The target was a ribosomal protein eL8/eL30/eS12/Gadd45 domain-containing protein from Eubacteriales.

Target sequence: MIKNKIYGLIGLARRAGKIAFGTESSIDTIKRKKAKLVIVAENCSDRTKKNFDLVCKEENVPIRVFGTIEELSDSIGQDNKAVIVIKDIGFSNEIIKKIDGGEIIG

Starting minibinder sequence: MSELERAAAALRDLVDVYASLRRRWPSMDPRTKRALAESIRRALRRARALGEAVRRDPSDPVARGRVRRDLARFRAELEGMLSQ

Folding the sequences together gives this model.
Amino acid sequence: MIKNKIYGLIGLARRAGKIAFGTESSIDTIKRKKAKLVIVAENCSDRTKKNFDLVCKEENVPIRVFGTIEELSDSIGQDNKAVIVIKDIGFSNEIIKKIDGGEIIG
Amino acid sequence: MSELERAAAALRDLVDVYASLRRRWPSMDPRTKRALAESIRRALRRARALGEAVRRDPSDPVARGRVRRDLARFRAELEGMLSQ
Repeated sequence: MIKNKIYGLIGLARRAGKIAFGTESSIDTIKRKKAKLVIVAENCSDRTKKNFDLVCKEENVPIRVFGTIEELSDSIGQDNKAVIVIKDIGFSNEIIKKIDGGEIIG
Repeated sequence: MSELERAAAALRDLVDVYASLRRRWPSMDPRTKRALAESIRRALRRARALGEAVRRDPSDPVARGRVRRDLARFRAELEGMLSQ
């Protein structure tokens, strides 16, 4: 399923040492221009979504709302993480493609 | 859903997740390759288990043959990555 593929890619990015997570580390990564994609959980607060949307817009970083806090945290072996930053363009492009287009059948 | 159908879907997911990594592997730095080696070995173990599941399901010989060929190709690709 498409969610399994996305969490698989996030897990590989984690293993490759190419993620940051949590609010403070994520903002730092974005402001240092190392972020290639920001993923915010669907079930985090509207304040969190708005804050990251603004920072990502300012820094020209792609942002997507995807998954739950639990699902995202599990994919990287953590607990209670509402925000994940992907620092690698290859993983980022593949994740964006799957979130935006879903699986192309045919 | 049959065991063959589940295995085919799981294989397609694995192939899709690893496709970009396979393309990028030759240019990837050695530390990142080492960090990912266990993930590749885990994928190989998963592929072996899918192969066993496929062998147990006789329900569609044509589809089974296709899944077996795709599994063999996927395994060869990952084994090749580990040897690089």

All structures and effects on binding described here came from computational prediction, not from laboratory measurement.

In terms of predicted binding, D13->S + S20->A + A35->I was a large step backward from the starting design, which served as the initial reference. In the binder's first helix, D13 had hydrogen-bonded to the backbone of target M1 and formed a salt bridge with target K5, while S20 had rested against target E94. A35, in the second helix, had only grazed target R15. The mutant could not be placed reliably on the target. Losing the charge at position 13 may have contributed, but that substitution was not tested alone.

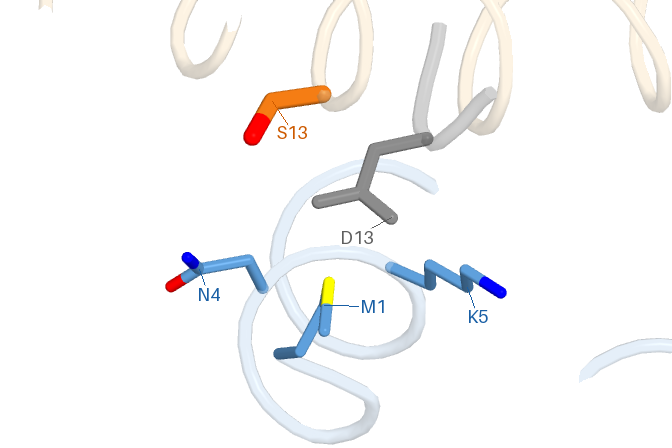
Binder D13->S beside target M1, N4 and K5, with the old side chain in gray, the new one in orange and target residues in blue. In every panel, a dashed line is a polar contact in that particular model; only those that persist from model to model count as bonds in the text.

The predicted change in binding for D13->E + D16->A + S20->T was a large decrease. Binder D13 and D16 had both paired with target K5, D16 had also paired with target K98, and S20 had contacted target E94. No dependable binding geometry emerged. Lengthening one acidic side chain and removing the other plausibly disturbed the match to these lysines, although the branched threonine could also have interfered.

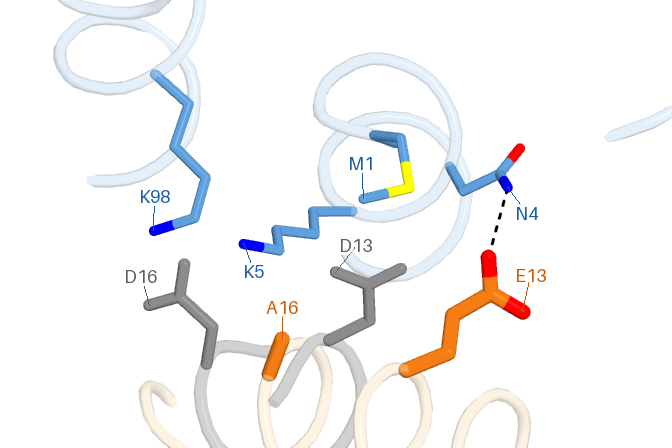
Binder D13->E and D16->A with target M1, N4, K5 and K98.

With L11->V + R24->Y + D70->E, the binder was predicted to bind the target less tightly. Binder R24 had formed a salt bridge with target D88 and lain against target G90. Tyrosine gave up the bridge and contacted target G90 and F91. Elsewhere, binder D13 lost its packing against target K5, and binder D16 its bridge to target K98. Binder positions 11 and 70 made no persistent target contact before or after.

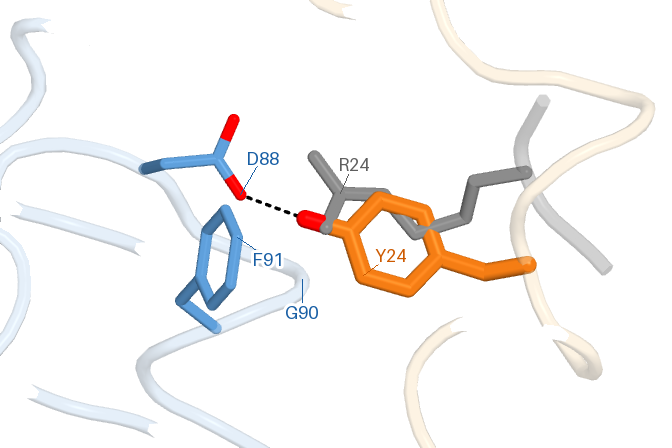
Binder R24->Y near target D88, G90 and F91.

For modelled binding, R12->F + A35->S + L36->Y was a major setback relative to the reference. Binder L36 had nestled against target L12, R15 and A16, whereas binder A35 had been peripheral and R12 had lacked a regular partner. The mutant's position on the target was uncertain. Tyrosine may have been too bulky for the leucine site, though its effect could not be separated from the others.

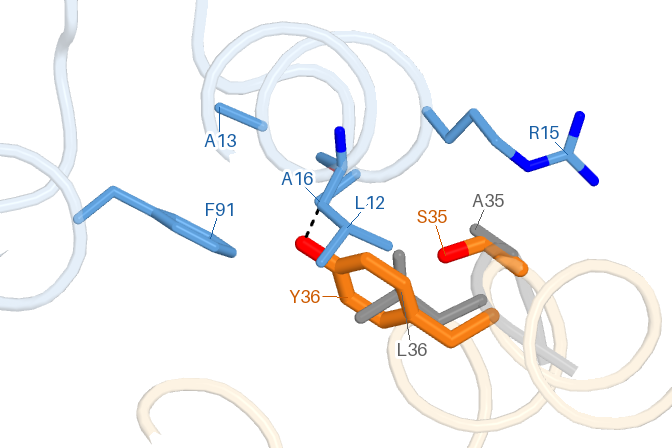
Binder L36->Y and A35->S with target L12, R15, A16 and F91.

The computed effect of D16->T + R24->L + L36->A was a steep drop in binding. The substitutions removed the charges that had paired binder D16 with target K5 and K98 and binder R24 with target D88. They also shortened the leucine that had covered target L12, R15 and A16. No well-defined complex was obtained, perhaps because both contacting helices lost support at once.

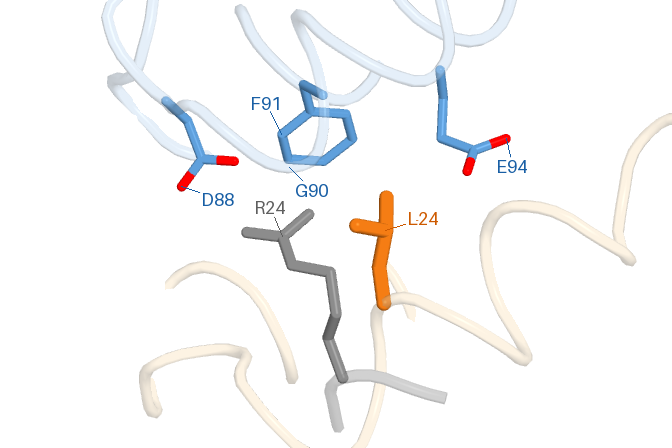
Binder R24->L near target D88, G90, F91 and E94.

With R24->M + A53->P + A63->R, the binder appeared in the prediction to bind more tightly, and this mutant became the reference. Methionine surrendered the salt bridge to target D88 and lay against target G90 and F91. Binder S20 gained contact with target L9 and a hydrogen bond to target E94, and binder L21 reached target L12, although binder D13 lost its contacts with target K5. Tyrosine at position 24 had reached the same partners in a poorer mutant, so methionine's flexibility may have let the helix settle better. Binder positions 53 and 63 stayed off the interface but could have contributed indirectly.

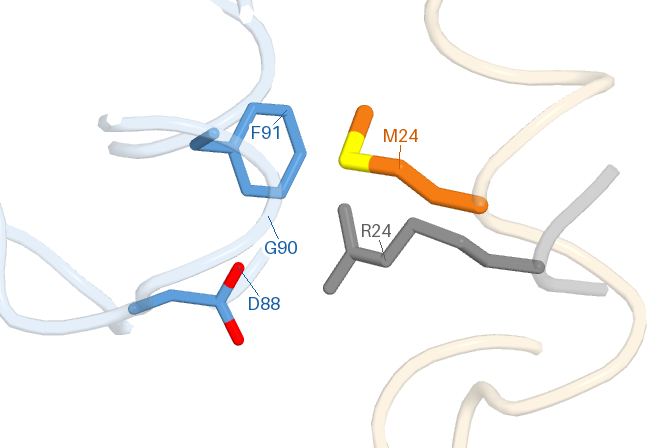
Binder R24->M near target D88, G90 and F91.

In terms of predicted binding, R12->E was an improvement over the reference and was carried forward. The arginine had brushed target M1, and the glutamate instead brushed target K5, while binder D16 lost its salt bridge to that lysine. These contacts did not explain the gain. An acidic side chain may simply have been better suited to the positive charge on this part of the target.

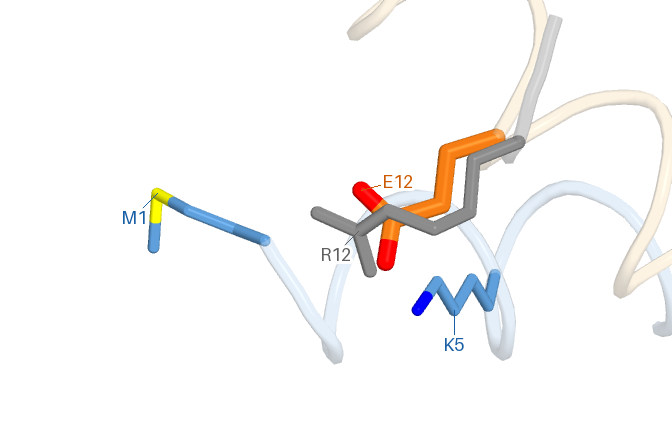
Binder R12->E with target M1 and K5.

The predicted change in binding for E3->A was negligible, and the reference was retained. Neither side chain at this position near the binder's N-terminus engaged the target consistently, in keeping with the neutral result.

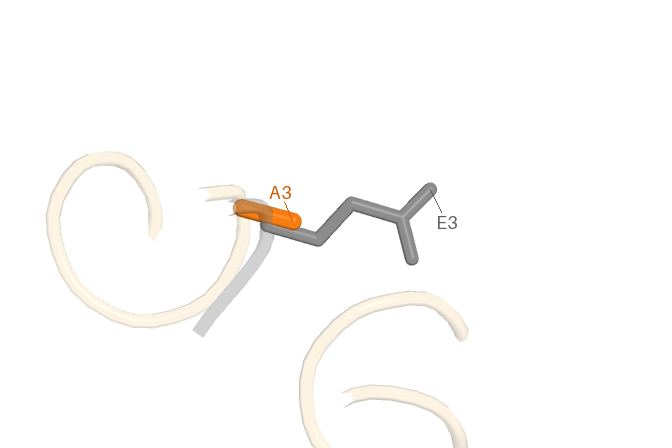
Binder E3->A, with no target residue near enough to be drawn.

With V17->N + S20->H + A35->D, the binder was expected to bind far less tightly. Binder V17 had sat against target K5, G8, L9 and L12, binder S20 against target L9 and E94, and binder A35 at the fringe of target R15 and A16. The mutant had no trustworthy placement. A polar amide on a largely nonpolar surface and a ring in place of a small serine were both plausible causes.

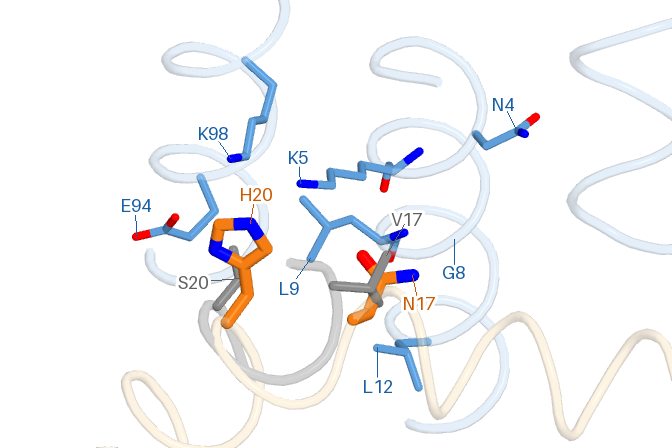
Binder V17->N and S20->H with target K5, G8, L9, L12 and E94.

For computed binding, S20->R was a large step backward from the reference. The serine had fitted against target L9 while hydrogen-bonding to target E94. Although arginine can pair with glutamate, the complex could no longer be modelled with confidence. This single substitution suggested that the site had too little room for a long, charged side chain.

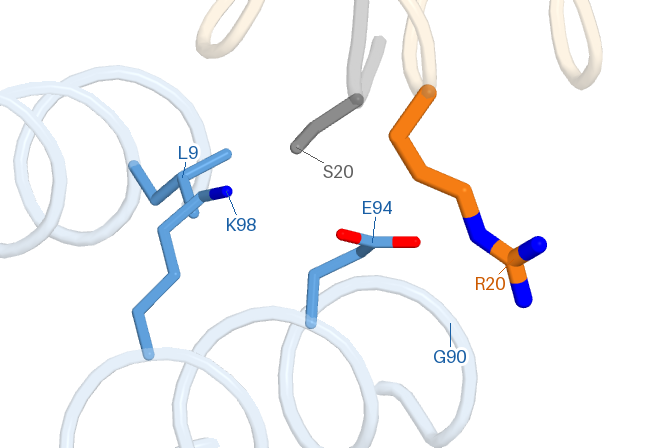
Binder S20->R among target L9, G90, E94 and K98.

The modelled effect of R23->Y was a sharp decrease in binding. Binder R23 had formed a salt bridge with target E94 despite lying near the like charge of target K98, whereas tyrosine found no lasting partner. Binder S20, L21 and M24 also lost their packing against target L9, L12 and E94, respectively, although binder D13 regained contact with target K5. The bridge therefore seemed to help seat this stretch of helix.

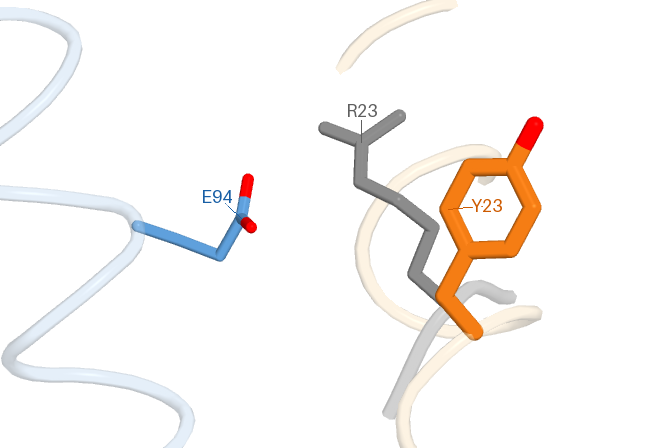
Binder R23->Y beside target E94.

With R64->A, the binder was predicted to hold the target more tightly, and the mutant became the new reference. This position in the binder's third helix made no sustained target contact with either side chain. The only contact gained was between binder D13 and target K5, so the benefit was presumably indirect, and its mechanism remained unclear.

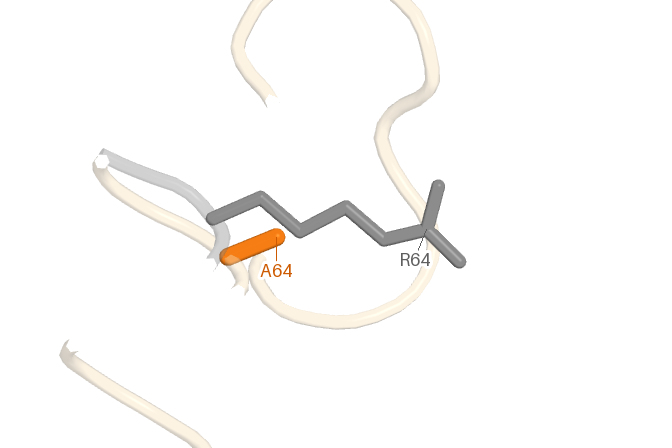
Binder R64->A, with no target residue within drawing range.

In terms of expected binding, R23->K + A35->R + L36->I fell far below the reference. Lysine preserved the salt bridge to target E94, and the new arginine leaned on target A16. Isoleucine, however, touched only target A16, losing the leucine's contacts with target L12 and R15. Binder D13 also lost its hydrogen bond to target M1, and binder M24 its contact with target E94. Poorer packing by the β-branched isoleucine was one possible cause, and added positive charge near target R15 was another.

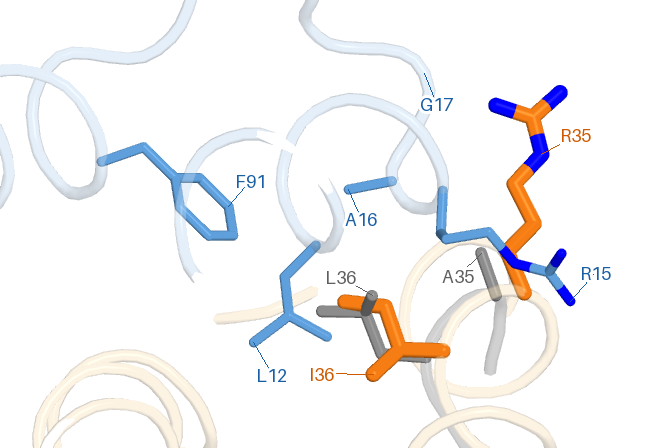
Binder L36->I and A35->R with target L12, R15, A16 and F91.

The computed change in binding for S39->E was a decrease. The serine, in the binder's second helix, had only skimmed target L12 and R15. Glutamate packed against both and formed a salt bridge with that arginine, but binder D13 lost its hydrogen bond to the backbone of target M1. The attractive local pairing may thus have come at the expense of fit elsewhere.

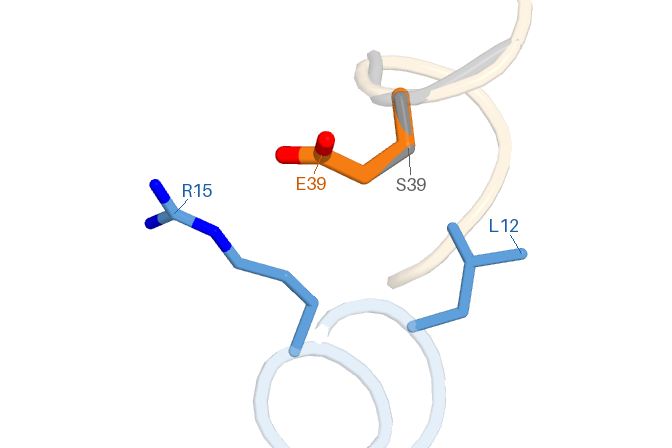
Binder S39->E beside target L12 and R15.

With R23->E, the modelled binder appeared to bind much less tightly. The salt bridge to target E94 gave way to a close approach of negative charges, and binder D13 lost its hydrogen bond to target M1 and its packing against target K5. Removing a positive charge near target K97 and K98 evidently did not compensate. Together with the tyrosine result, this pointed to target E94 as the partner that mattered here.

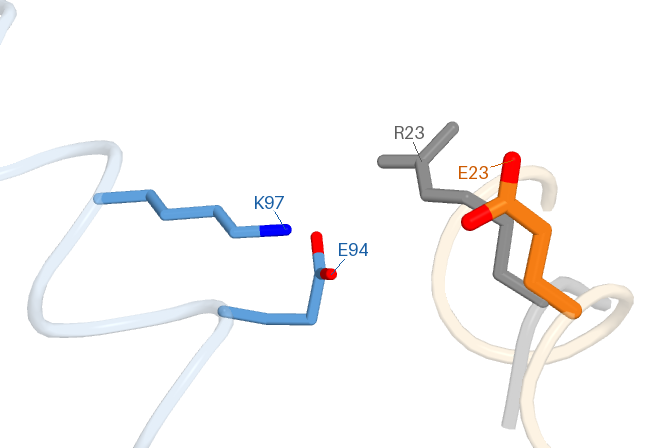
Binder R23->E with target E94 and K97.

For predicted binding, M28->A was a step backward from the reference. This binder loop methionine had lightly touched target F91, and alanine did not maintain the contact. Salt bridges appeared from binder D13 and D16 to target K5 and from binder D29 to target K18. However, binder D13 lost its hydrogen bonds to target M1 and N4, and binder V17 its contact with target K5, suggesting a shift that the added charge pairs did not offset.

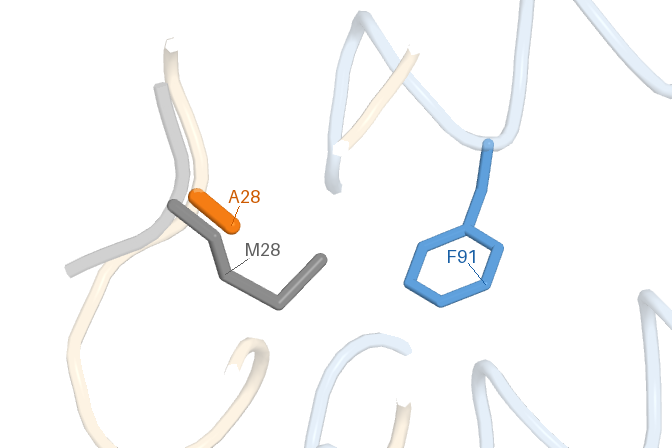
Binder M28->A near target F91.

The best design carried R12->E + R24->M + A53->P + A63->R + R64->A. It was predicted to bind far better than the starting design, and its interface was modelled with confidence.

Final minibinder sequence: MSELERAAAALEDLVDVYASLRRMWPSMDPRTKRALAESIRRALRRARALGEPVRRDPSDPVRAGRVRRDLARFRAELEGMLSQ

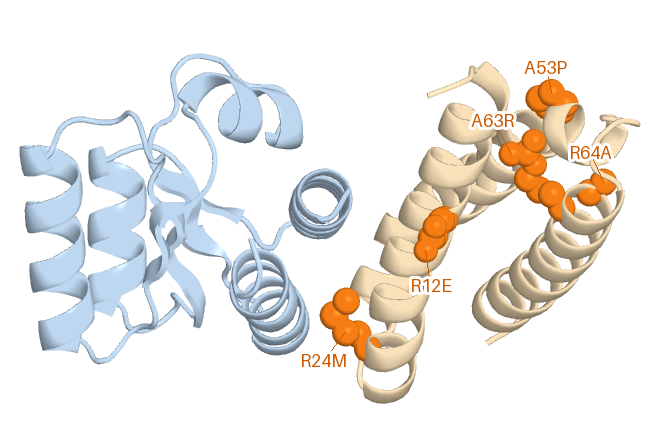
The final complex, with the target in pale blue, the binder in pale orange and the side chains that differ from the start as orange spheres.

Overall, the predictions favored a nonpolar core flanked by matched charges. Binder V17, Y18, L21 and L36 gathered around target L12, binder T32 and L36 covered target A16, and the flexible, nonpolar binder M24 lay over target G90 and F91. On one side, the favored design kept aspartates at binder positions 13 and 16 to engage target M1, N4, K5 and K98, with glutamate preferred to arginine at binder position 12. On the other, target E94 was best served by a small hydrogen-bonding serine at binder position 20 and a positive side chain at position 23.

Single substitutions argued against placing arginine at binder position 20, removing the positive charge at 23, trimming the methionine at 28 or introducing glutamate at 39. Less directly, combined substitutions argued against altering the binder's two aspartates at 13 and 16, making position 17 polar or replacing the leucine at 36. Extra salt bridges did not improve predicted binding in mutants that also lost the hydrogen bond between binder D13 and the target backbone.